# Mutating a minibinder against a LysR-type protein

The starting design is a 79-residue minibinder that lays a helix and a strand against an HTH lysR-type domain-containing protein from Enterocloster bolteae. All structures and effects on binding here are computed predictions, not measurements.

Target: MEVEIMDTLSLYYFSELAKDLHITRTANRLFISQQTLSNHIMRLEEYYGVKLLNRKPSLSLTYAGEYVLSFAETMNRENANLMDILADIQKQKRGLILFGASTLRMSASLPDILPEFSSRYPNVEIRITDMNSKRLEQLILSGDLDLAIVISGGEHPSIEEKPLMSDQIYLCAADTLLRKYYGDGTEDLKRKPETWRM

Starting binder: MSDDSDSEAFLKAAVRFAAEFLGLSDVVADDDTADEMVDKLAEKSEDSNPGLLAIFLYLIIARLGGDPSSIRVRVRRRR

Co-folded model of the target and the binder:
Amino acid sequence: MEVEIMDTLSLYYFSELAKDLHITRTANRLFISQQTLSNHIMRLEEYYGVKLLNRKPSLSLTYAGEYVLSFAETMNRENANLMDILADIQKQKRGLILFGASTLRMSASLPDILPEFSSRYPNVEIRITDMNSKRLEQLILSGDLDLAIVISGGEHPSIEEKPLMSDQIYLCAADTLLRKYYGDGTEDLKRKPETWRM
Amino acid sequence: MSDDSDSEAFLKAAVRFAAEFLGLSDVVADDDTADEMVDKLAEKSEDSNPGLLAIFLYLIIARLGGDPSSIRVRVRRRR
Repeated sequence: MEVEIMDTLSLYYFSELAKDLHITRTANRLFISQQTLSNHIMRLEEYYGVKLLNRKPSLSLTYAGEYVLSFAETMNRENANLMDILADIQKQKRGLILFGASTLRMSASLPDILPEFSSRYPNVEIRITDMNSKRLEQLILSGDLDLAIVISGGEHPSIEEKPLMSDQIYLCAADTLLRKYYGDGTEDLKRKPETWRM
Repeated sequence: MSDDSDSEAFLKAAVRFAAEFLGLSDVVADDDTADEMVDKLAEKSEDSNPGLLAIFLYLIIARLGGDPSSIRVRVRRRR
């Protein structure tokens, strides 16, 4: 029995073709030629010994194609899980924090935060990325960020997001602080978050 | 003074938020001070990155002072 090597790239391309069911559109989206995509599908059919696509009257999956698609999707998911695990292993080895921010308020606060953190944890490296929220989302999804602070996010099934803690918990304390700062009419009041007295 | 008590309550809430957001709720106790909570997260961080992230997030919250802006924290959801 000859050992044949399954081409995982062909399975990936097949799973992407199944989304569009259109050879040219899929090839364009993947930045490959139509011929390259078709050759990968043909090799996959040769490997499994069955046709995976009906071409007429339009492109569709065969019954066998549905089973191969299910396998390809499982493979893609498991590889993504493995990449997450491997990324975590690399981070744990160096005490590394990959932090992203998209707000000018964080730019004003970081100079006070970073020295305090670094004096307590001198062996921990913090890498800071200052980009818009859409770019930071891409970096979170790719594992190139551990944590991001943004003004406007959005729901994504692979991202956990919460508003940063509201000052509503301390309204009584905040009211007392506001009277202290605004009640005497002083122009010495600094317009910063501490005005809401913690 | 009462101001010190209010500050401590806010800092404890901030540490608890950071710990909960990063899956470390069981590391901190309600009767801990904020500093004690941070110390416990630091001990946990020797074994994992989430403890370091929780401490860093806590310092951000404490410095912003409960800023009323629509600031959101985001992390990759595990599995």

The binder's third helix sets F56 and I60 into a hydrophobic patch around target F99 and I113. Its strand, residues 72–76, makes backbone hydrogen bonds to target segments 148–150 and 160–162. Throughout, residues numbered up to 79 are the binder's, and higher ones are the target's.

## Trial 1: I61G/D67W/R77M

I61 touches target L164, while D67 and R77 form salt bridges with R105 and E160. The variant is expected to be a far weaker binder and has no reliable pose. Losing both charge pairs while glycine loosens the helix may explain it.

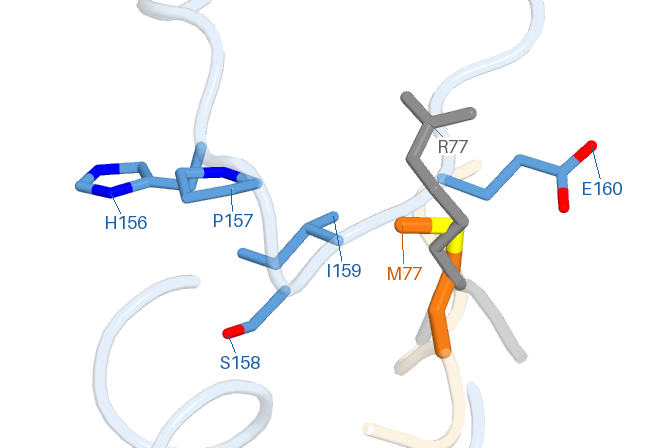
R77M near target S158 and E160, with the old side chain gray, the new orange and target residues blue. Here and below, any dashes link polar atoms that lie close in one sampled model; the description keeps to bonds found in a majority of the models.

## Trial 2: D3S/F56H/S69R

D3 has no steady partner, F56 nestles among target I97, F99 and F117, and S69 hydrogen-bonds to R105. This set comes out far behind in the prediction, with no convincing placement. Polar histidine probably suits the oily patch poorly.

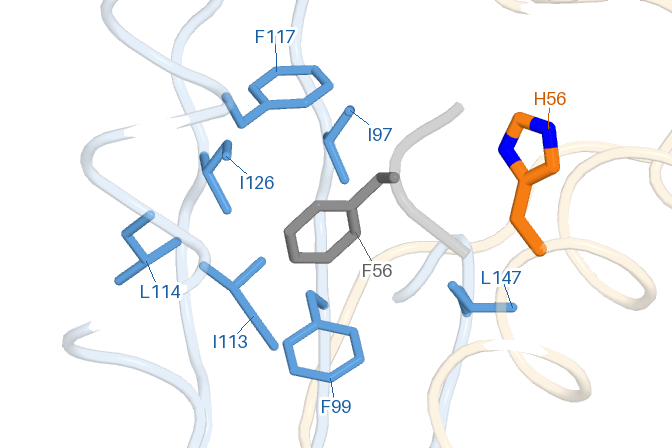
F56H overlaid on the earlier pose, near target I97, F99 and F117.

## Trial 3: F56I/I60L/S70D

F56 and I60 share target F99 and I113, while S70 grazes V150. The mutations are expected to hurt badly, leaving the pose uncertain. Both helix positions stay hydrophobic, so shape may matter as well.

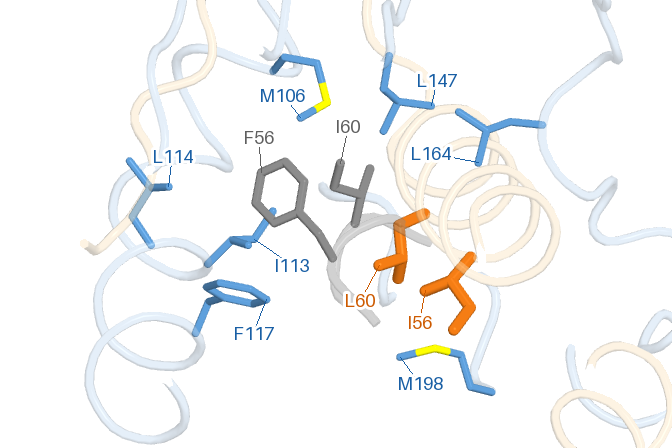
F56I/I60L overlaid on the earlier pose, near target M106, I113 and F117.

## Trial 4: F56L/S69P/S70R

F56 fills the patch, S69 bonds to target R105, and S70 lies at the fringe. The variant is expected to be a weaker binder. In a shifted pose, L56 keeps only I97 and F117, and P69 loses the hydrogen bond. Leucine seems to fit less well than the ring.

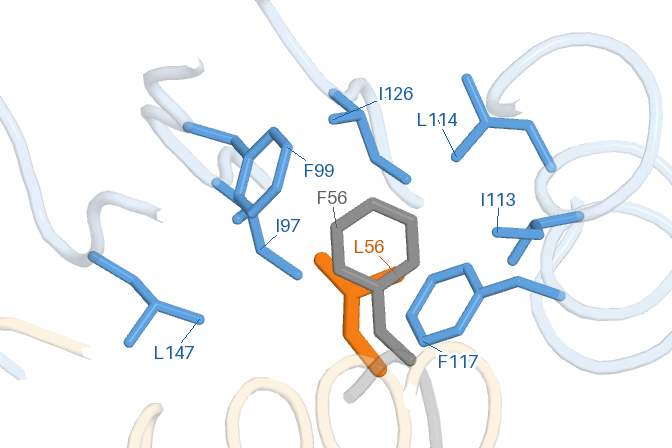
F56L among target I97, F99 and F117.

## Trial 5: F21W/F56Y/L59M

F21 rests on target residues 160–162, and F56 and L59 both meet F117. The prediction puts this variant far behind, without a dependable pose. Burying tyrosine's hydroxyl could be costly, though the other mutations may contribute.

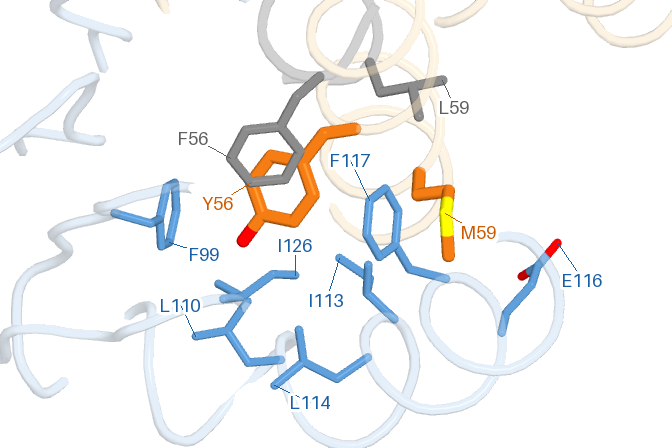
F56Y/L59M near target F99, I113 and F117.

## Trial 6: G66P/S70G/R74I

G66 and S70 only brush the target, whereas R74 forms salt bridges with E137 and E161. The combination comes out ahead in the prediction and becomes the current lead. I74 keeps the backbone bond to A148 and packs against I140, V150 and I159, while binder I71 gains contact with R105. Hydrophobic packing may repay the lost charge pairs, although the loop mutations could also help.

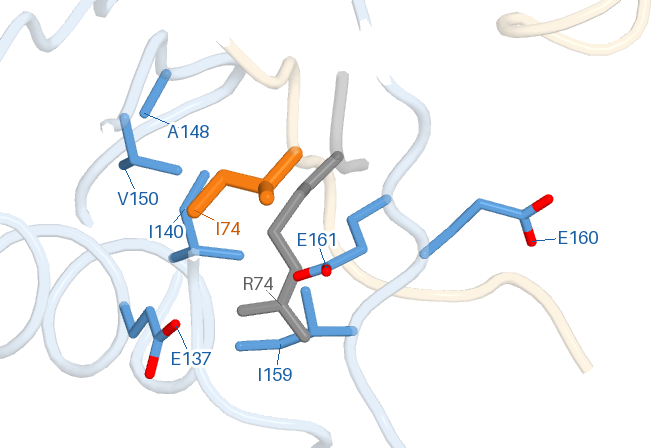
R74I among target E137, I140, V150 and I159.

## Trial 7: I60W/R72H/R77H

I60 sits against target F99, M106 and I113, and R72 and R77 pair with E161 and E160. The result is expected to be a much weaker binder than the current lead. No clear pose emerges; tryptophan may crowd the patch, and mostly neutral histidines make poor salt bridges.

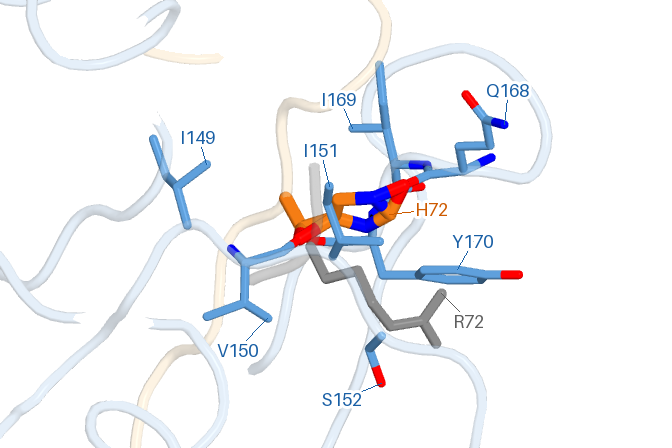
R72H near target V150, I151 and S152.

## Trial 8: F56A/L64D/R76M

F56 lies in the patch, L64 skims target M106, and R76 pairs with D84. Together the mutations are expected to hurt severely, and the binder cannot be placed reliably. Alanine probably leaves a cavity, while aspartate brings charge near hydrophobic surface.

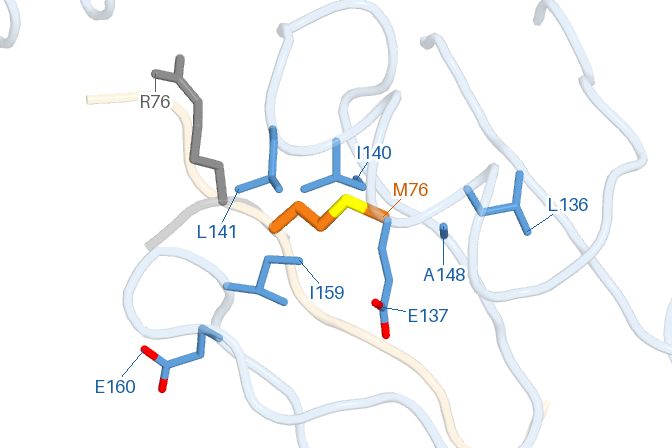
R76M overlaid on the earlier pose, near target I140 and L141.

## Trial 9: E46R/I60V/I61L/R76K

E46 grazes target Q92, I60 and I61 touch the patch and L164 respectively, and R76 pairs with D84. The variant falls behind in the prediction. L61 and K76 keep those partners, but V60 no longer reaches I113 and binder I71 leaves R105. Thinner packing is a plausible cause.

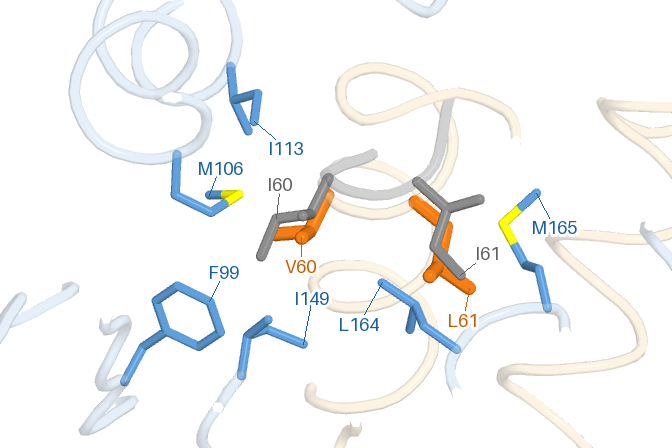
I60V/I61L near target F99, I113 and L164.

## Trial 10: A9H/F17M/L52Y/L64Y

F17 contacts target K162, L164 and I169, L52 contacts I97 and V124, and A9 and L64 are peripheral. These mutations are expected to hurt. M17 slides toward M165 and Y52 trades I97 for Y121. Y64's new hydrogen bond to the R105 backbone apparently cannot compensate.

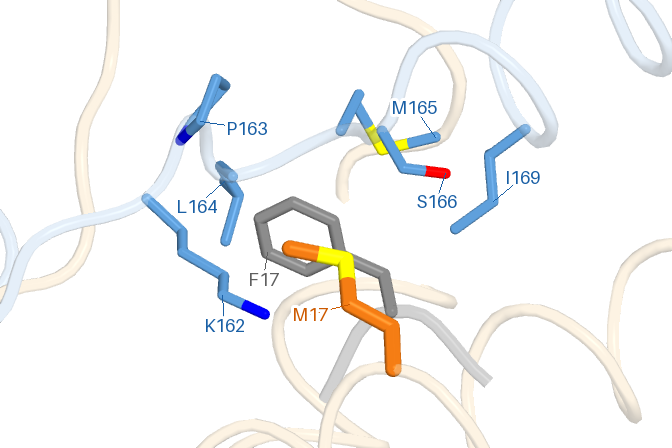
F17M beside target K162, L164 and M165.

## Trial 11: F21Q/R76K/R79H

F21 covers target residues 160–162, R76 pairs with D84, and R79 brushes N81. A weaker binder is expected. The pose shifts, Q21 finds no steady partner, and K76 exchanges the salt bridge for a backbone bond to D146. The missing aromatic cover may be part of the cost.

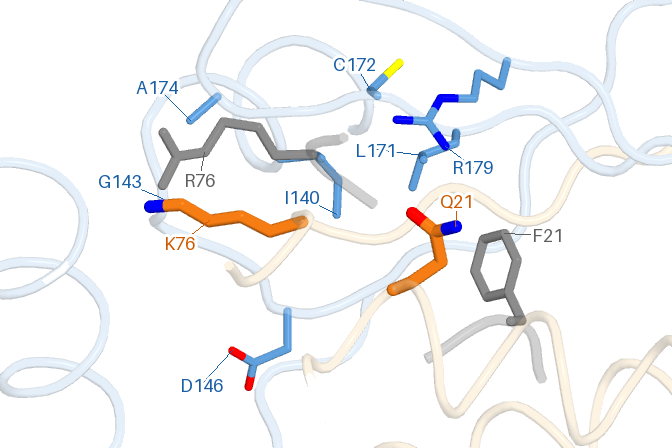
R76K and F21Q, with target G143, D146 and R179.

## Trial 12: A9G/F21V/D39S/L52I

A9 grazes target C172, F21 covers 160–162, D39 pairs with R120, and L52 meets I97. This set lands far behind in the prediction. The binder shifts, V21 retains only K162, and S39 loses the salt bridge, which probably outweighs I52's added contact with F117.

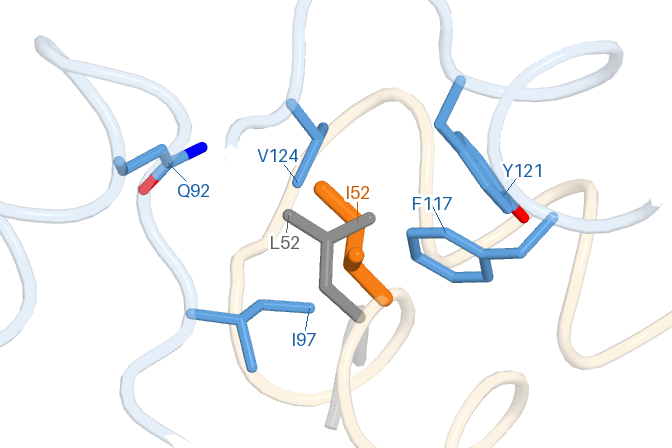
L52I near target I97, F117 and V124.

## Trial 13: F17Y/F21N/E46R/R63E

F17 and F21 share target K162, E46 skims Q92, and R63 lies against D112. The variant is expected to be a far weaker binder. Y17 hydrogen-bonds to the P163 backbone, but N21 nearly loses contact and E63 sits beside negative D112. Lost packing and repulsion are likely contributors.

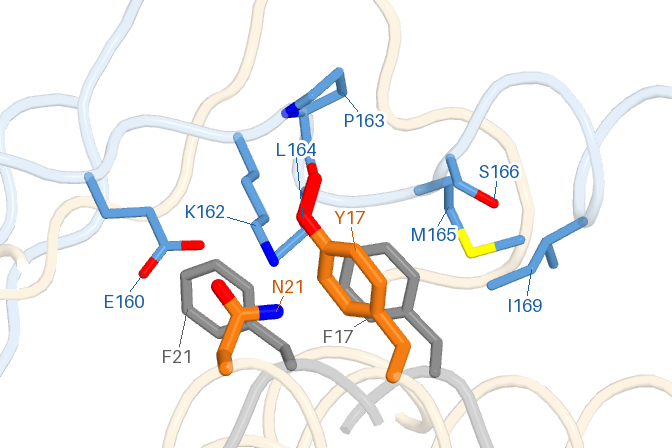
F17Y/F21N near target K162, P163 and L164.

## Trial 14: D6R/N49R/R63H/R72N

D6 has no steady contact, N49 makes a backbone hydrogen bond with target Q92, R63 touches D112 and I113, and R72 pairs with E161. The mutations are expected to help, and all four join the current lead. R49 forms a salt bridge with D146 and bonds to the L96 backbone, H63 keeps its neighbors, and binder S45 gains Y121. These gains may offset N72, which now only brushes I151.

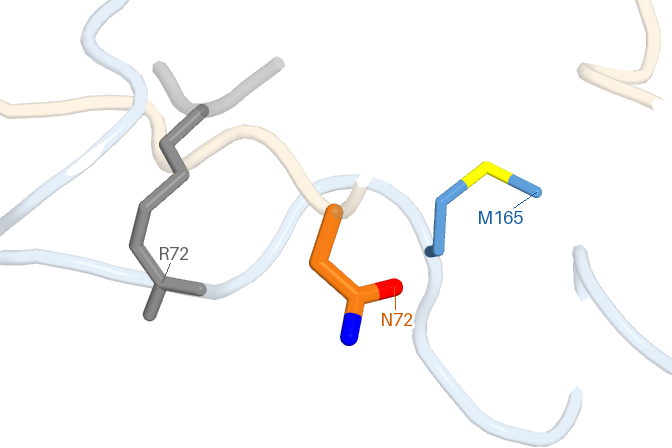
R72N with target M165, the old binder overlaid on the new pose.

## Trial 15: R49N/H63R/P66G/I74R

Four positions revert to their starting residues. Beforehand, R49 pairs with target D146, H63 touches D112, P66 touches A173, and I74 meets V150. The reversion comes out behind in the prediction. R74 regains its E161 salt bridge, but N49 lacks the one to D146 and G66 loses contact. At least one of the four undone mutations therefore seems useful.

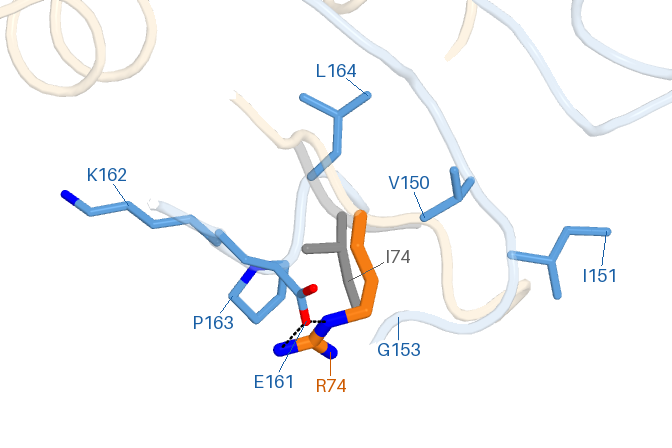
I74R near target V150 and E161.

## Trial 16: L57K/L59A/I71M/V75I

L57 skims target L147 and I149, L59 meets E116 and F117, I71 grazes M165, and V75 bonds to the K162 backbone. The set is expected to hurt greatly and yields no trustworthy pose. Lysine near hydrophobic residues and reduced packing at 59 are possible reasons.

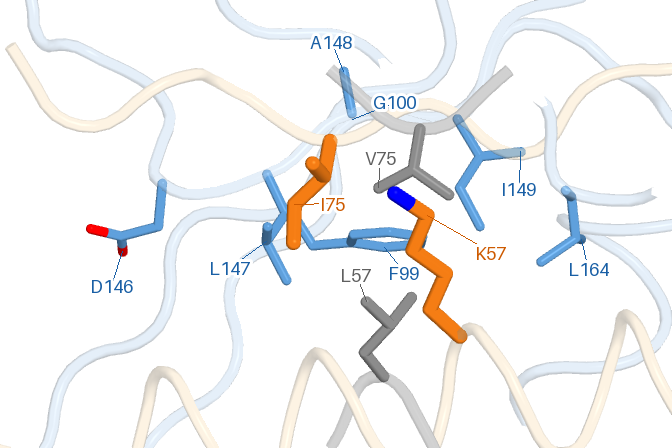
V75I and L57K overlaid on the earlier pose, near target L147 and I149.

## Trial 17: R49Y/F56I/I74V

R49 pairs with target D146, F56 contacts F99 and its neighbors, and I74 meets V150 and E161. This variant is expected to be a weaker binder. Y49 and V74 both pack more widely, but the D146 salt bridge becomes a hydrogen bond and I56 misses F99. Those losses may matter more than the added contacts.

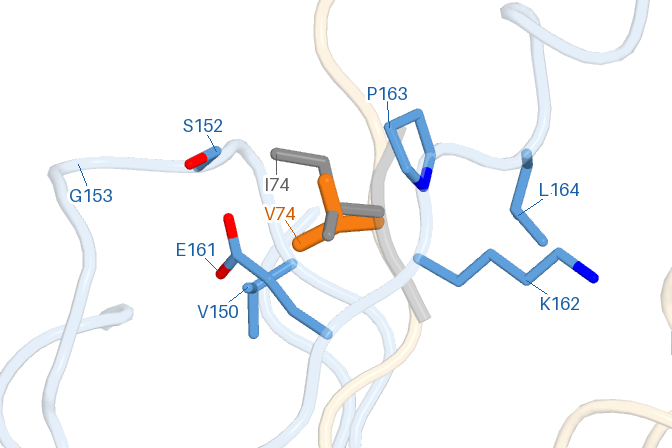
I74V near target V150, S152 and E161.

## Trial 18: D3E/S7R/I71L

D3 and S7 lack steady contacts, and I71 only brushes target I151 and M165. The variant is expected to be a stronger binder and becomes the current lead. In a shifted pose, L71 packs against R105 and I149 and bonds to the L164 backbone, while binder F56 gains L147. Leucine is the likeliest contributor, since E3 and R7 still lack partners, but it is not tested alone.

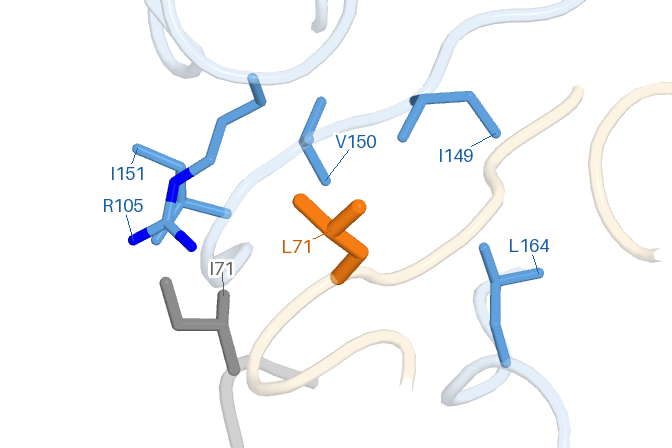
I71L near target R105, I149 and L164, the old binder overlaid on the new pose.

## The design carrying D3E/D6R/S7R/N49R/R63H/G66P/S70G/I71L/R72N/R74I

The best design combines trials 6, 14 and 18. It comes out far ahead of the start in the prediction, with a confidently modelled interface.

Final binder: MSEDSRREAFLKAAVRFAAEFLGLSDVVADDDTADEMVDKLAEKSEDSRPGLLAIFLYLIIAHLGPDPSGLNVIVRRRR

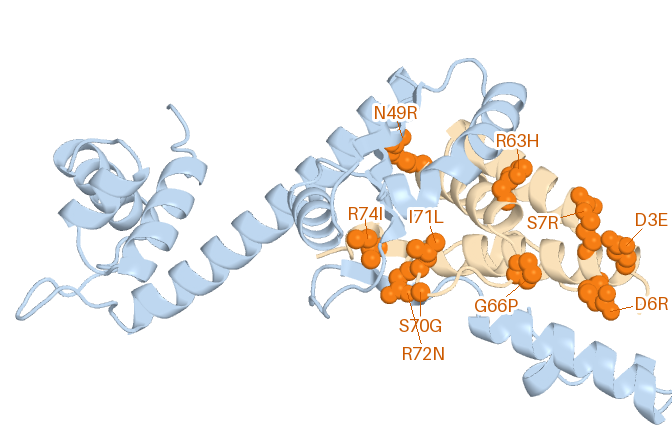
The final complex, with the target pale blue, the binder pale orange and mutated side chains as orange spheres.

## What this target wants

The predictions favor a hydrophobic helix face, with L52, F56, L59 and I60, fitted to target I97, F99, I113 and F117. Every variant replacing F56 or I60 falls behind, as does every one replacing F17 or F21, whose rings cover target residues 160–165. Because mutations always come in groups, single-position preferences remain inferences.

Along the strand and preceding loop, the predictions favor backbone pairing supported by aliphatic L71, V73, I74 and V75. At the rim they favor complementary charges: binder D39, R49, R76 and R77 opposite target R120, D146, D84 and E160. The salt bridges from 72 and 74 appear dispensable. The things to avoid are polar, undersized or oversized side chains in the hydrophobic patch, and negative charge beside target D112.